Mutational analysis of an antibody Fv against an FAD-binding domain protein

The target was an FAD-binding FR-type domain-containing protein from an Actinomycetales bacterium, possibly a single domain of it: MTVAASLAITARAAGFIARTKVMFARPVVEIGGIVHEFNWLTTHRFVMRPGPQRITVYFKRKESTGAHATTTIDVLPGETVHLVATLEGKGRFSLKMRRDRMDPRTADRAV

The starting antibody Fv was: VH: QVQLVQSGAEVKKTGSSVKVSCKASGYTFNYFELHWVRQAPGQALEWMGHFIFGLGTSKYNDKFKGRVTLTVDRSMSTAYMELSSLRSEDTAMYYCKTMFYNGEYWGQGTMVTVSS VL: DIVMTQSPDSLAVSLGERATINCKSSQSLYDDDFYDDNLTWYQQKPGQPPKLLIYWASNRASGVPDRFSGSGSGTDFTLTISSLQAEDVAVYYCQNLYNPPLTFGQGTKVEIK

Predicted starting complex, target first:
Amino acid sequence: MTVAASLAITARAAGFIARTKVMFARPVVEIGGIVHEFNWLTTHRFVMRPGPQRITVYFKRKESTGAHATTTIDVLPGETVHLVATLEGKGRFSLKMRRDRMDPRTADRAV
Amino acid sequence: QVQLVQSGAEVKKTGSSVKVSCKASGYTFNYFELHWVRQAPGQALEWMGHFIFGLGTSKYNDKFKGRVTLTVDRSMSTAYMELSSLRSEDTAMYYCKTMFYNGEYWGQGTMVTVSS
Amino acid sequence: DIVMTQSPDSLAVSLGERATINCKSSQSLYDDDFYDDNLTWYQQKPGQPPKLLIYWASNRASGVPDRFSGSGSGTDFTLTISSLQAEDVAVYYCQNLYNPPLTFGQGTKVEIK
């Protein structure tokens, strides 16, 4: 029985230009080929298989996507990797990660 | 849906100040920015400034240089625009608006009338 | 400051006919980091706040009828109402979203002929 791993992700925009661009866009994370749309400014947790996982973050508009940023993480059983994805004024996401073991006191807040 | 409800009409004298409130209701707060726009009777829309929730700071149109202060009370879900040293040309409808992922929302407007 | 100039100031169009509104900016609004033009169009009816019609020059906002379309790039932009309806009588504004101050055009009043 394999203990699940998790990705906790927050998407945000830095600076005026990027903030105007997210008004009509949704953040998207692709985890090992599975696509998830989520919301800006709140932390979303996705359960995933342990081991090497390709993570791609981008934004989606009605008719287009942009700012694709890709990284690969090797996630241990029971581990939560925290990712902050920041859309920068130059039209790209910067991805910053922290590794942590699963914290049973961490609760998803309604948004 | 998000609703923005603004405070009622104001009649003010030249040289005084006005503080307009903009209360968000009905929803989960997920603001990127809150903007203020005014419109003198029969005139074009004029951008006054915005409050940036992520930084807790404001940026202003230099035209209003030092006369506009934008603040937020998160516990009351209410934004405020204060305009000081009022002049007759500040007579206008004042709007707040937000930006969200799925559109933008406007308040109903607050008429401010400035007389000597 | 970026100056936004609309033409015409007013426009009378027969019901069901095409209405065309132009907007020129004093500087390019094209963002080569995001590959779009930072220009919005608003509709405003008397006694109401503005309503967003078009964002990034050509993208129709949610709930906006198909008869509204935006086009143009750089400094020259157009709002087109393909078949004017009675409820389209309003003042239309373009707005720069490229750099603060986020200036508006002077507006174009559309009426039924």

The site centred on a target helix running from Phe16 to Phe24, flanked by Arg12 and Ala13, the Asn39–Thr42 loop, Phe59–Lys62 and Leu87–Gly91. Antibody residues carry the prefix H: (heavy) or L: (light) and are numbered sequentially along each chain; target residues have no prefix. All structures and mutational effects were computed, and none was measured. Each variant was built on and compared with the template, the best design up to that point.

Introducing H:Phe32→Tyr + L:Asp36→Gln + L:Tyr55→Leu gave a large decline in predicted binding. In the template, H:Phe32 lay against Val22, Trp40 and Leu41, L:Asp36 formed salt bridges with Lys21 and Arg61, and L:Tyr55 met Phe24. The variant could not be placed reliably. Losing the acid beside two basic residues was one plausible cause.

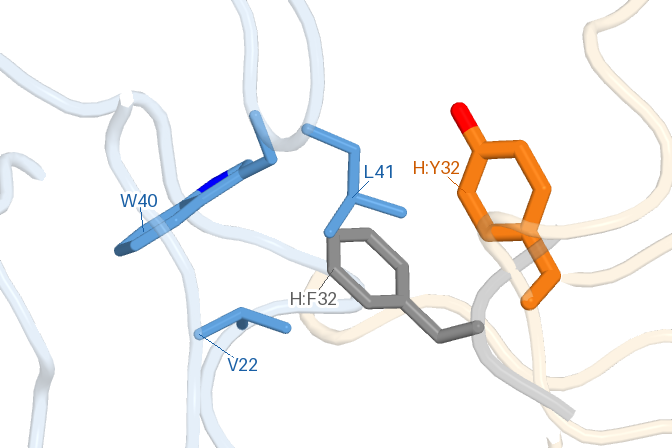
H:Phe32→Tyr near Val22, Trp40 and Leu41, overlaid on the earlier pose, with the old side chain gray, the new one orange and target residues blue. Dashes in these pictures mark polar contacts in a single prediction; the text follows the consensus of the predictions, so the two can differ.

Against the template, H:Tyr101→Ser was predicted to bind about equally well. The tyrosine in CDR-H3 had rested on Trp40, whereas the serine made a main-chain hydrogen bond with Met23. The ring appeared dispensable.

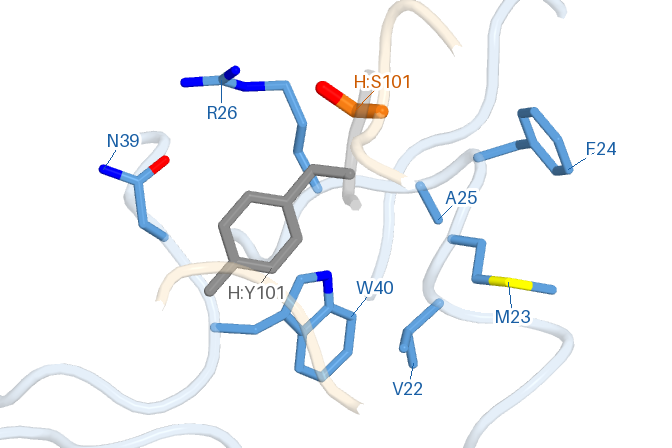
H:Tyr101→Ser beside Met23, Phe24 and Trp40.

With L:Phe34→Tyr, predicted binding held steady. This CDR-L1 ring sat among Ile17, Ala18, Lys21, Phe59, Leu87, Gly89 and Gly91. Tyrosine kept most of that packing and hydrogen-bonded to the Glu88 backbone, without net benefit. Neither this change nor the previous one was retained.

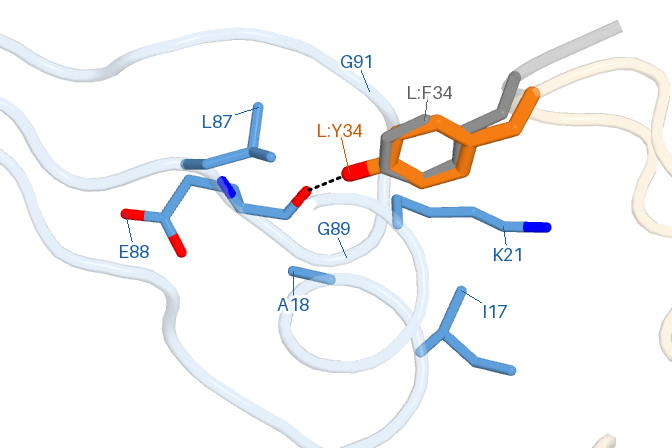
L:Phe34→Tyr among Ile17, Lys21, Leu87 and Glu88.

When H:Thr28→Ile + L:Phe34→Ser + L:Asp36→Glu was examined, modelled binding was greatly diminished. No dependable pose emerged. H:Thr28 had made no consistent contact, so suspicion fell on CDR-L1, where serine could not fill the ring's largely hydrophobic pocket and the acid was lengthened.

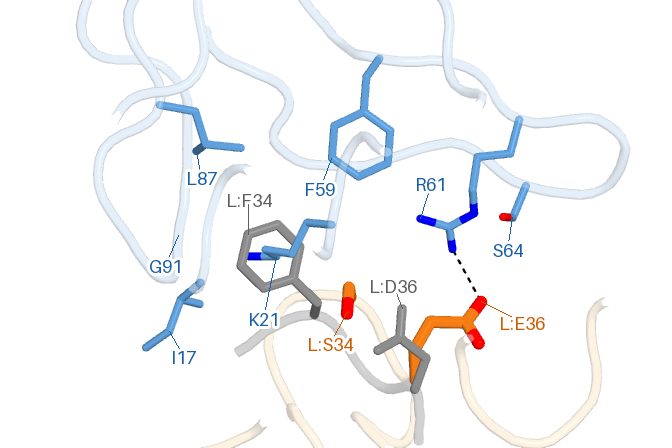
L:Phe34→Ser and L:Asp36→Glu near Ile17, Lys21, Phe59 and Arg61.

Introducing H:Tyr31→Leu + H:Tyr101→Pro + H:Gly103→Leu brought a decline in predicted binding. The pose was uncertain. H:Tyr31 had only grazed Leu41, and H:Gly103 had brushed Met23 and Phe24. Since the ring at H:101 was expendable, adding proline and removing glycine may instead have distorted CDR-H3.

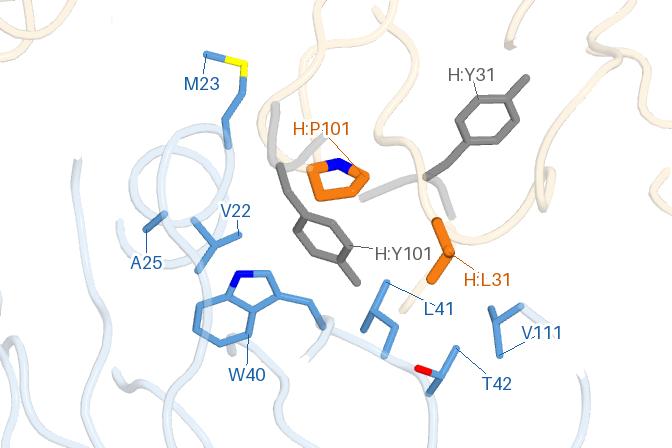
H:Tyr101→Pro and H:Tyr31→Leu near Met23, Trp40 and Leu41, overlaid on the earlier pose.

Relative to the template, H:Glu33→Tyr + H:Glu104→Leu was predicted to bind more tightly. H:Tyr33 gave up a salt bridge to Arg19 but still lay against that residue and also reached Phe16, a setting that suits an aromatic ring. H:Leu104 lightly touched Phe24 as well as Met23, replacing a charge beside nonpolar groups. Either mutation could have outweighed the accompanying loss of the L:Asp31–Lys21 salt bridge. This variant became the template.

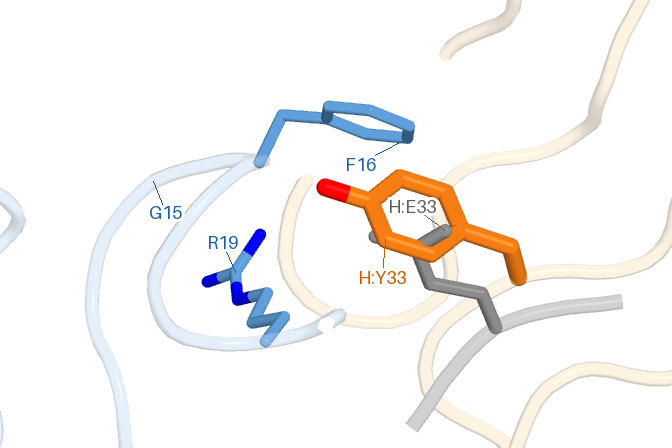
H:Glu33→Tyr beside Gly15, Phe16 and Arg19.

For L:Asp36→Tyr + L:Leu97→Asp, the computed verdict was much worse binding. No reliable complex was obtained. Tyrosine could not reproduce the salt bridges to Lys21 and Arg61, while aspartate brought a charge to where L:Leu97 had skimmed Phe16, Thr20 and Met23. Both could have been costly.

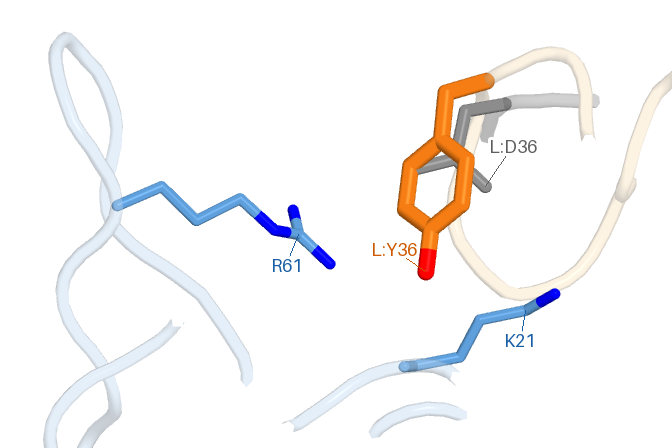
L:Asp36→Tyr beside Lys21 and Arg61.

Examined alone, L:Phe34→Leu sharply diminished predicted binding. The variant had no well-defined pose. Because tyrosine had been tolerated, the pocket between Ile17, Phe59 and Leu87 seemed to need a large, flat ring, and hydrophobicity alone was insufficient.

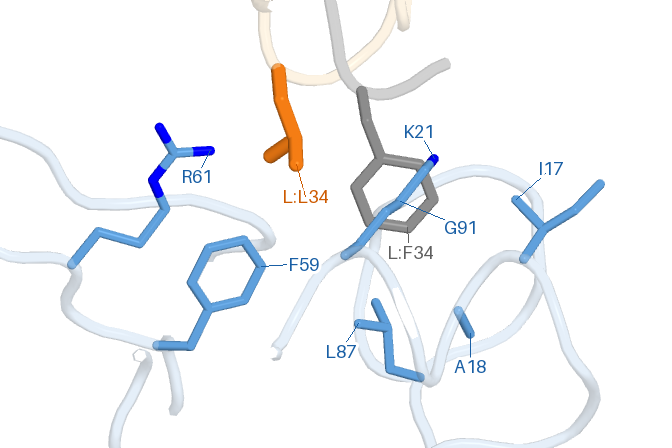
L:Phe34→Leu among Ile17, Lys21, Phe59 and Leu87.

Introducing H:Gly54→Glu produced an improvement in predicted binding. The CDR-H2 glycine had made no stable contact, whereas glutamate lay along Arg19 and formed salt bridges with it and Arg12. H:Tyr31 also settled against Leu41. The gain probably came from giving two neighbouring arginines an acidic partner, and the mutation was carried forward.

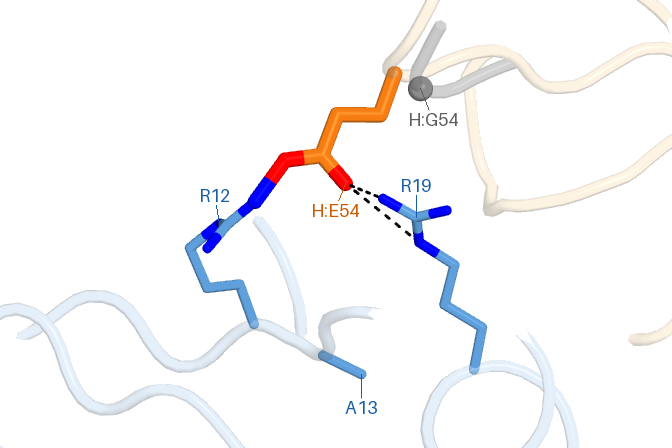
H:Gly54→Glu near Arg12, Ala13 and Arg19.

The H:Asn30→Thr + H:Tyr101→Ser variant and the template were predicted to bind about the same. Both residues at H:30 only grazed Leu41. In this template H:Tyr101 leaned on Arg26 and made a main-chain hydrogen bond with Phe24; serine kept that bond, which requires no ring, and H:Tyr31 gained contact with Val22. The template was unchanged.

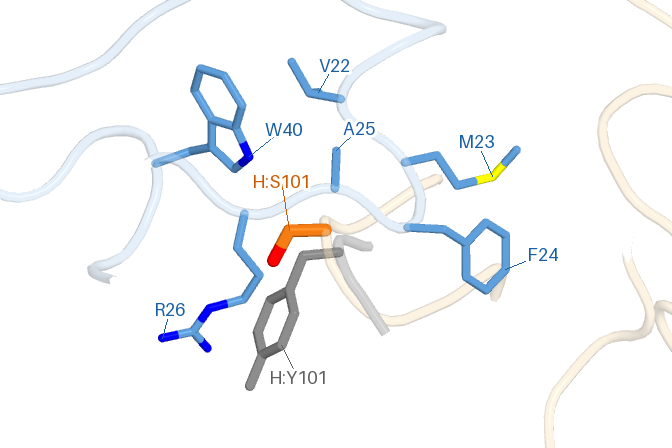
H:Tyr101→Ser near Phe24, Arg26 and Trp40.

With H:Tyr33→Ile + H:Asn102→Ser, predicted binding worsened. Isoleucine still met Phe16 and Arg19, and H:102 remained at the fringe of Phe24, so the direct contacts explained little. However, H:Phe32 lost Ala13, Arg19 and Val22. That loss may have outweighed new H:Tyr101 contacts with Val22 and Leu41 and a restored L:Asp31–Lys21 salt bridge.

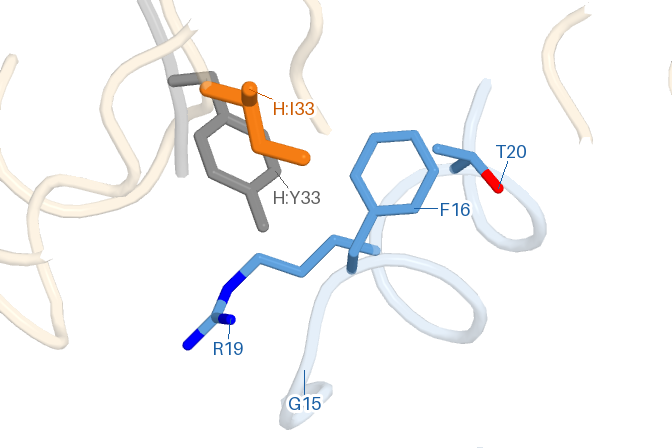
H:Tyr33→Ile beside Phe16, Arg19 and Thr20.

When H:Glu54→Trp + L:Tyr55→Ile + L:Tyr98→Trp was examined, modelled binding was diminished. H:Trp54 contacted Arg19 and Val111 but could form no salt bridges. L:Ile55 still met Phe24, and L:Trp98 lay more closely on Ile17. H:Tyr31 and H:Phe32 lost Leu41 as H:Tyr101 moved onto it. The result was consistent with a preference for an acid at H:54, although that change was not isolated here.

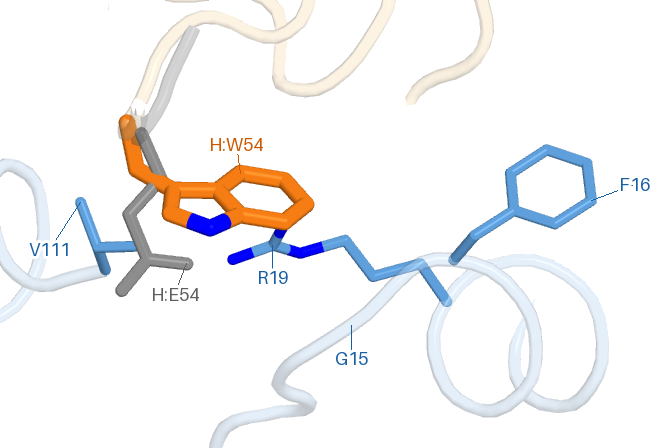
H:Glu54→Trp near Phe16, Arg19 and Val111, with the earlier binder overlaid on the new pose.

Introducing H:Tyr101→Met + L:Phe34→Thr + L:Asp36→Glu led to a steep decline in predicted binding. H:Met101 lay against Arg26, Asn39 and Trp40 without the bond to Phe24. L:Thr34 retained only Lys21 from the ring's pocket, and L:Glu36 paired with Arg61 but no longer with Lys21. The vacated pocket was the likeliest cause, given the earlier leucine result.

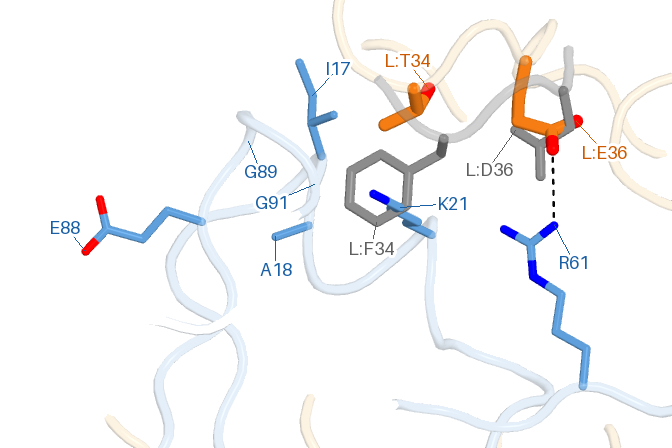
L:Phe34→Thr and L:Asp36→Glu near Ile17, Lys21 and Arg61.

Compared with the template, L:Asn38→Asp + L:Leu97→Asn was predicted to bind far more weakly. Its placement was unreliable. L:Asn38 had hydrogen-bonded to Lys21, and L:Leu97 had rested against Thr20. An acid might seem to suit lysine, but L:Asp31 and L:Asp36 were already close, so charge crowding was possible. Alternatively, L:97 may have needed a nonpolar side chain.

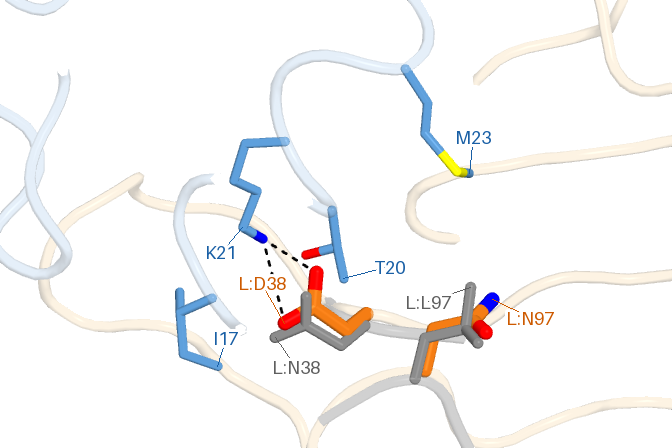
L:Asn38→Asp and L:Leu97→Asn near Thr20, Lys21 and Met23.

For H:Ile52→Val + H:Met99→Trp + H:Tyr101→Arg, the computed verdict was improved binding. Where methionine had met only Met23, H:Trp99 covered Val22, Met23 and Trp40 and hydrogen-bonded to the Met23 backbone, as befits a broad ring with a donor group. H:Arg101 exchanged Phe24 and Arg26 for packing and a hydrogen bond with Asn39, while H:52 remained marginal to Arg19. Some packing by H:Tyr31, H:Glu54 and H:Leu104 was lost. The individual contributions were unresolved, and all three mutations entered the template.

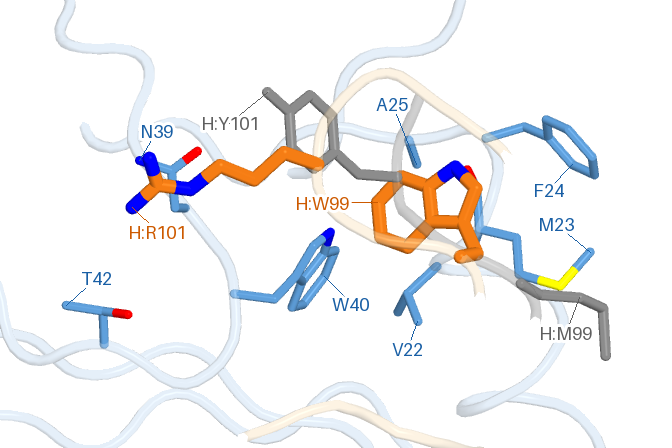
H:Tyr101→Arg and H:Met99→Trp near Val22, Met23, Asn39 and Trp40.

When H:Phe32→Leu + L:Leu102→Asn was examined, predicted binding was reduced. H:Leu32 kept Arg19, Val22 and Leu41 but no longer reached Ala13 or Trp40, and the H:Arg101–Asn39 hydrogen bond disappeared. L:Asn102 still touched Phe16, though with a polar amide. Either change may have weakened hydrophobic packing.

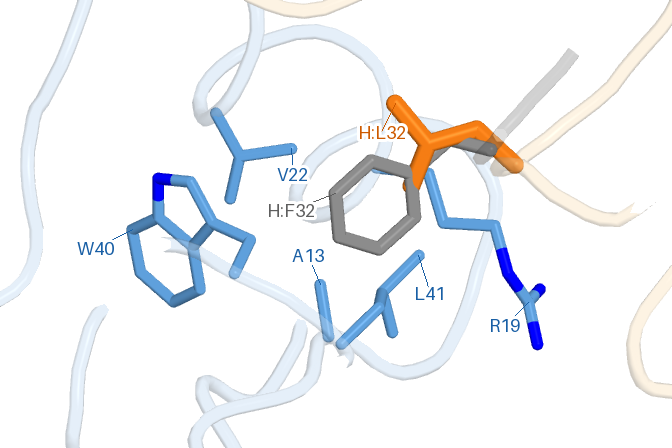
H:Phe32→Leu among Ala13, Arg19, Val22, Trp40 and Leu41.

The best design therefore carried H:Glu33→Tyr + H:Ile52→Val + H:Gly54→Glu + H:Met99→Trp + H:Tyr101→Arg + H:Glu104→Leu, with the light chain unaltered. It had a confidently modelled interface and was predicted to bind far better than the starting Fv: VH: QVQLVQSGAEVKKTGSSVKVSCKASGYTFNYFYLHWVRQAPGQALEWMGHFVFELGTSKYNDKFKGRVTLTVDRSMSTAYMELSSLRSEDTAMYYCKTWFRNGLYWGQGTMVTVSS VL: DIVMTQSPDSLAVSLGERATINCKSSQSLYDDDFYDDNLTWYQQKPGQPPKLLIYWASNRASGVPDRFSGSGSGTDFTLTISSLQAEDVAVYYCQNLYNPPLTFGQGTKVEIK

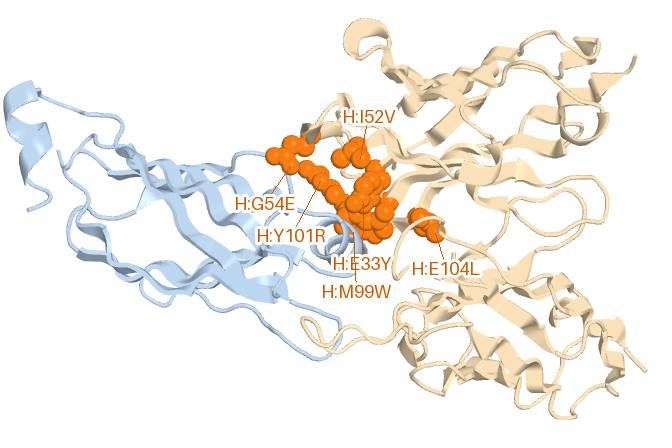
The final complex, with the target pale blue, the binder pale orange and side chains that differ from the start as orange spheres.

Overall, the predictions favored aromatic packing along the target helix and acids facing its basic residues. The clearest evidence, from single mutations, supported phenylalanine or tyrosine at L:34, in the Ile17–Phe59–Leu87 pocket, and glutamate at H:54, facing Arg12 and Arg19. Combined mutations suggested keeping H:Phe32 and H:Trp99 against Val22 and Trp40, H:Tyr33 against Phe16 and Arg19, L:Asp36 between Lys21 and Arg61, L:Asn38 beside Lys21, and leucines at L:97 and L:102. H:101 was more permissive, accommodating tyrosine, serine or, with other changes, arginine. The predictions disfavored a non-aromatic residue at L:34 and, less conclusively, replacement of L:Asp36 even by glutamate, polar residues at L:97 or L:102, and proline at H:101.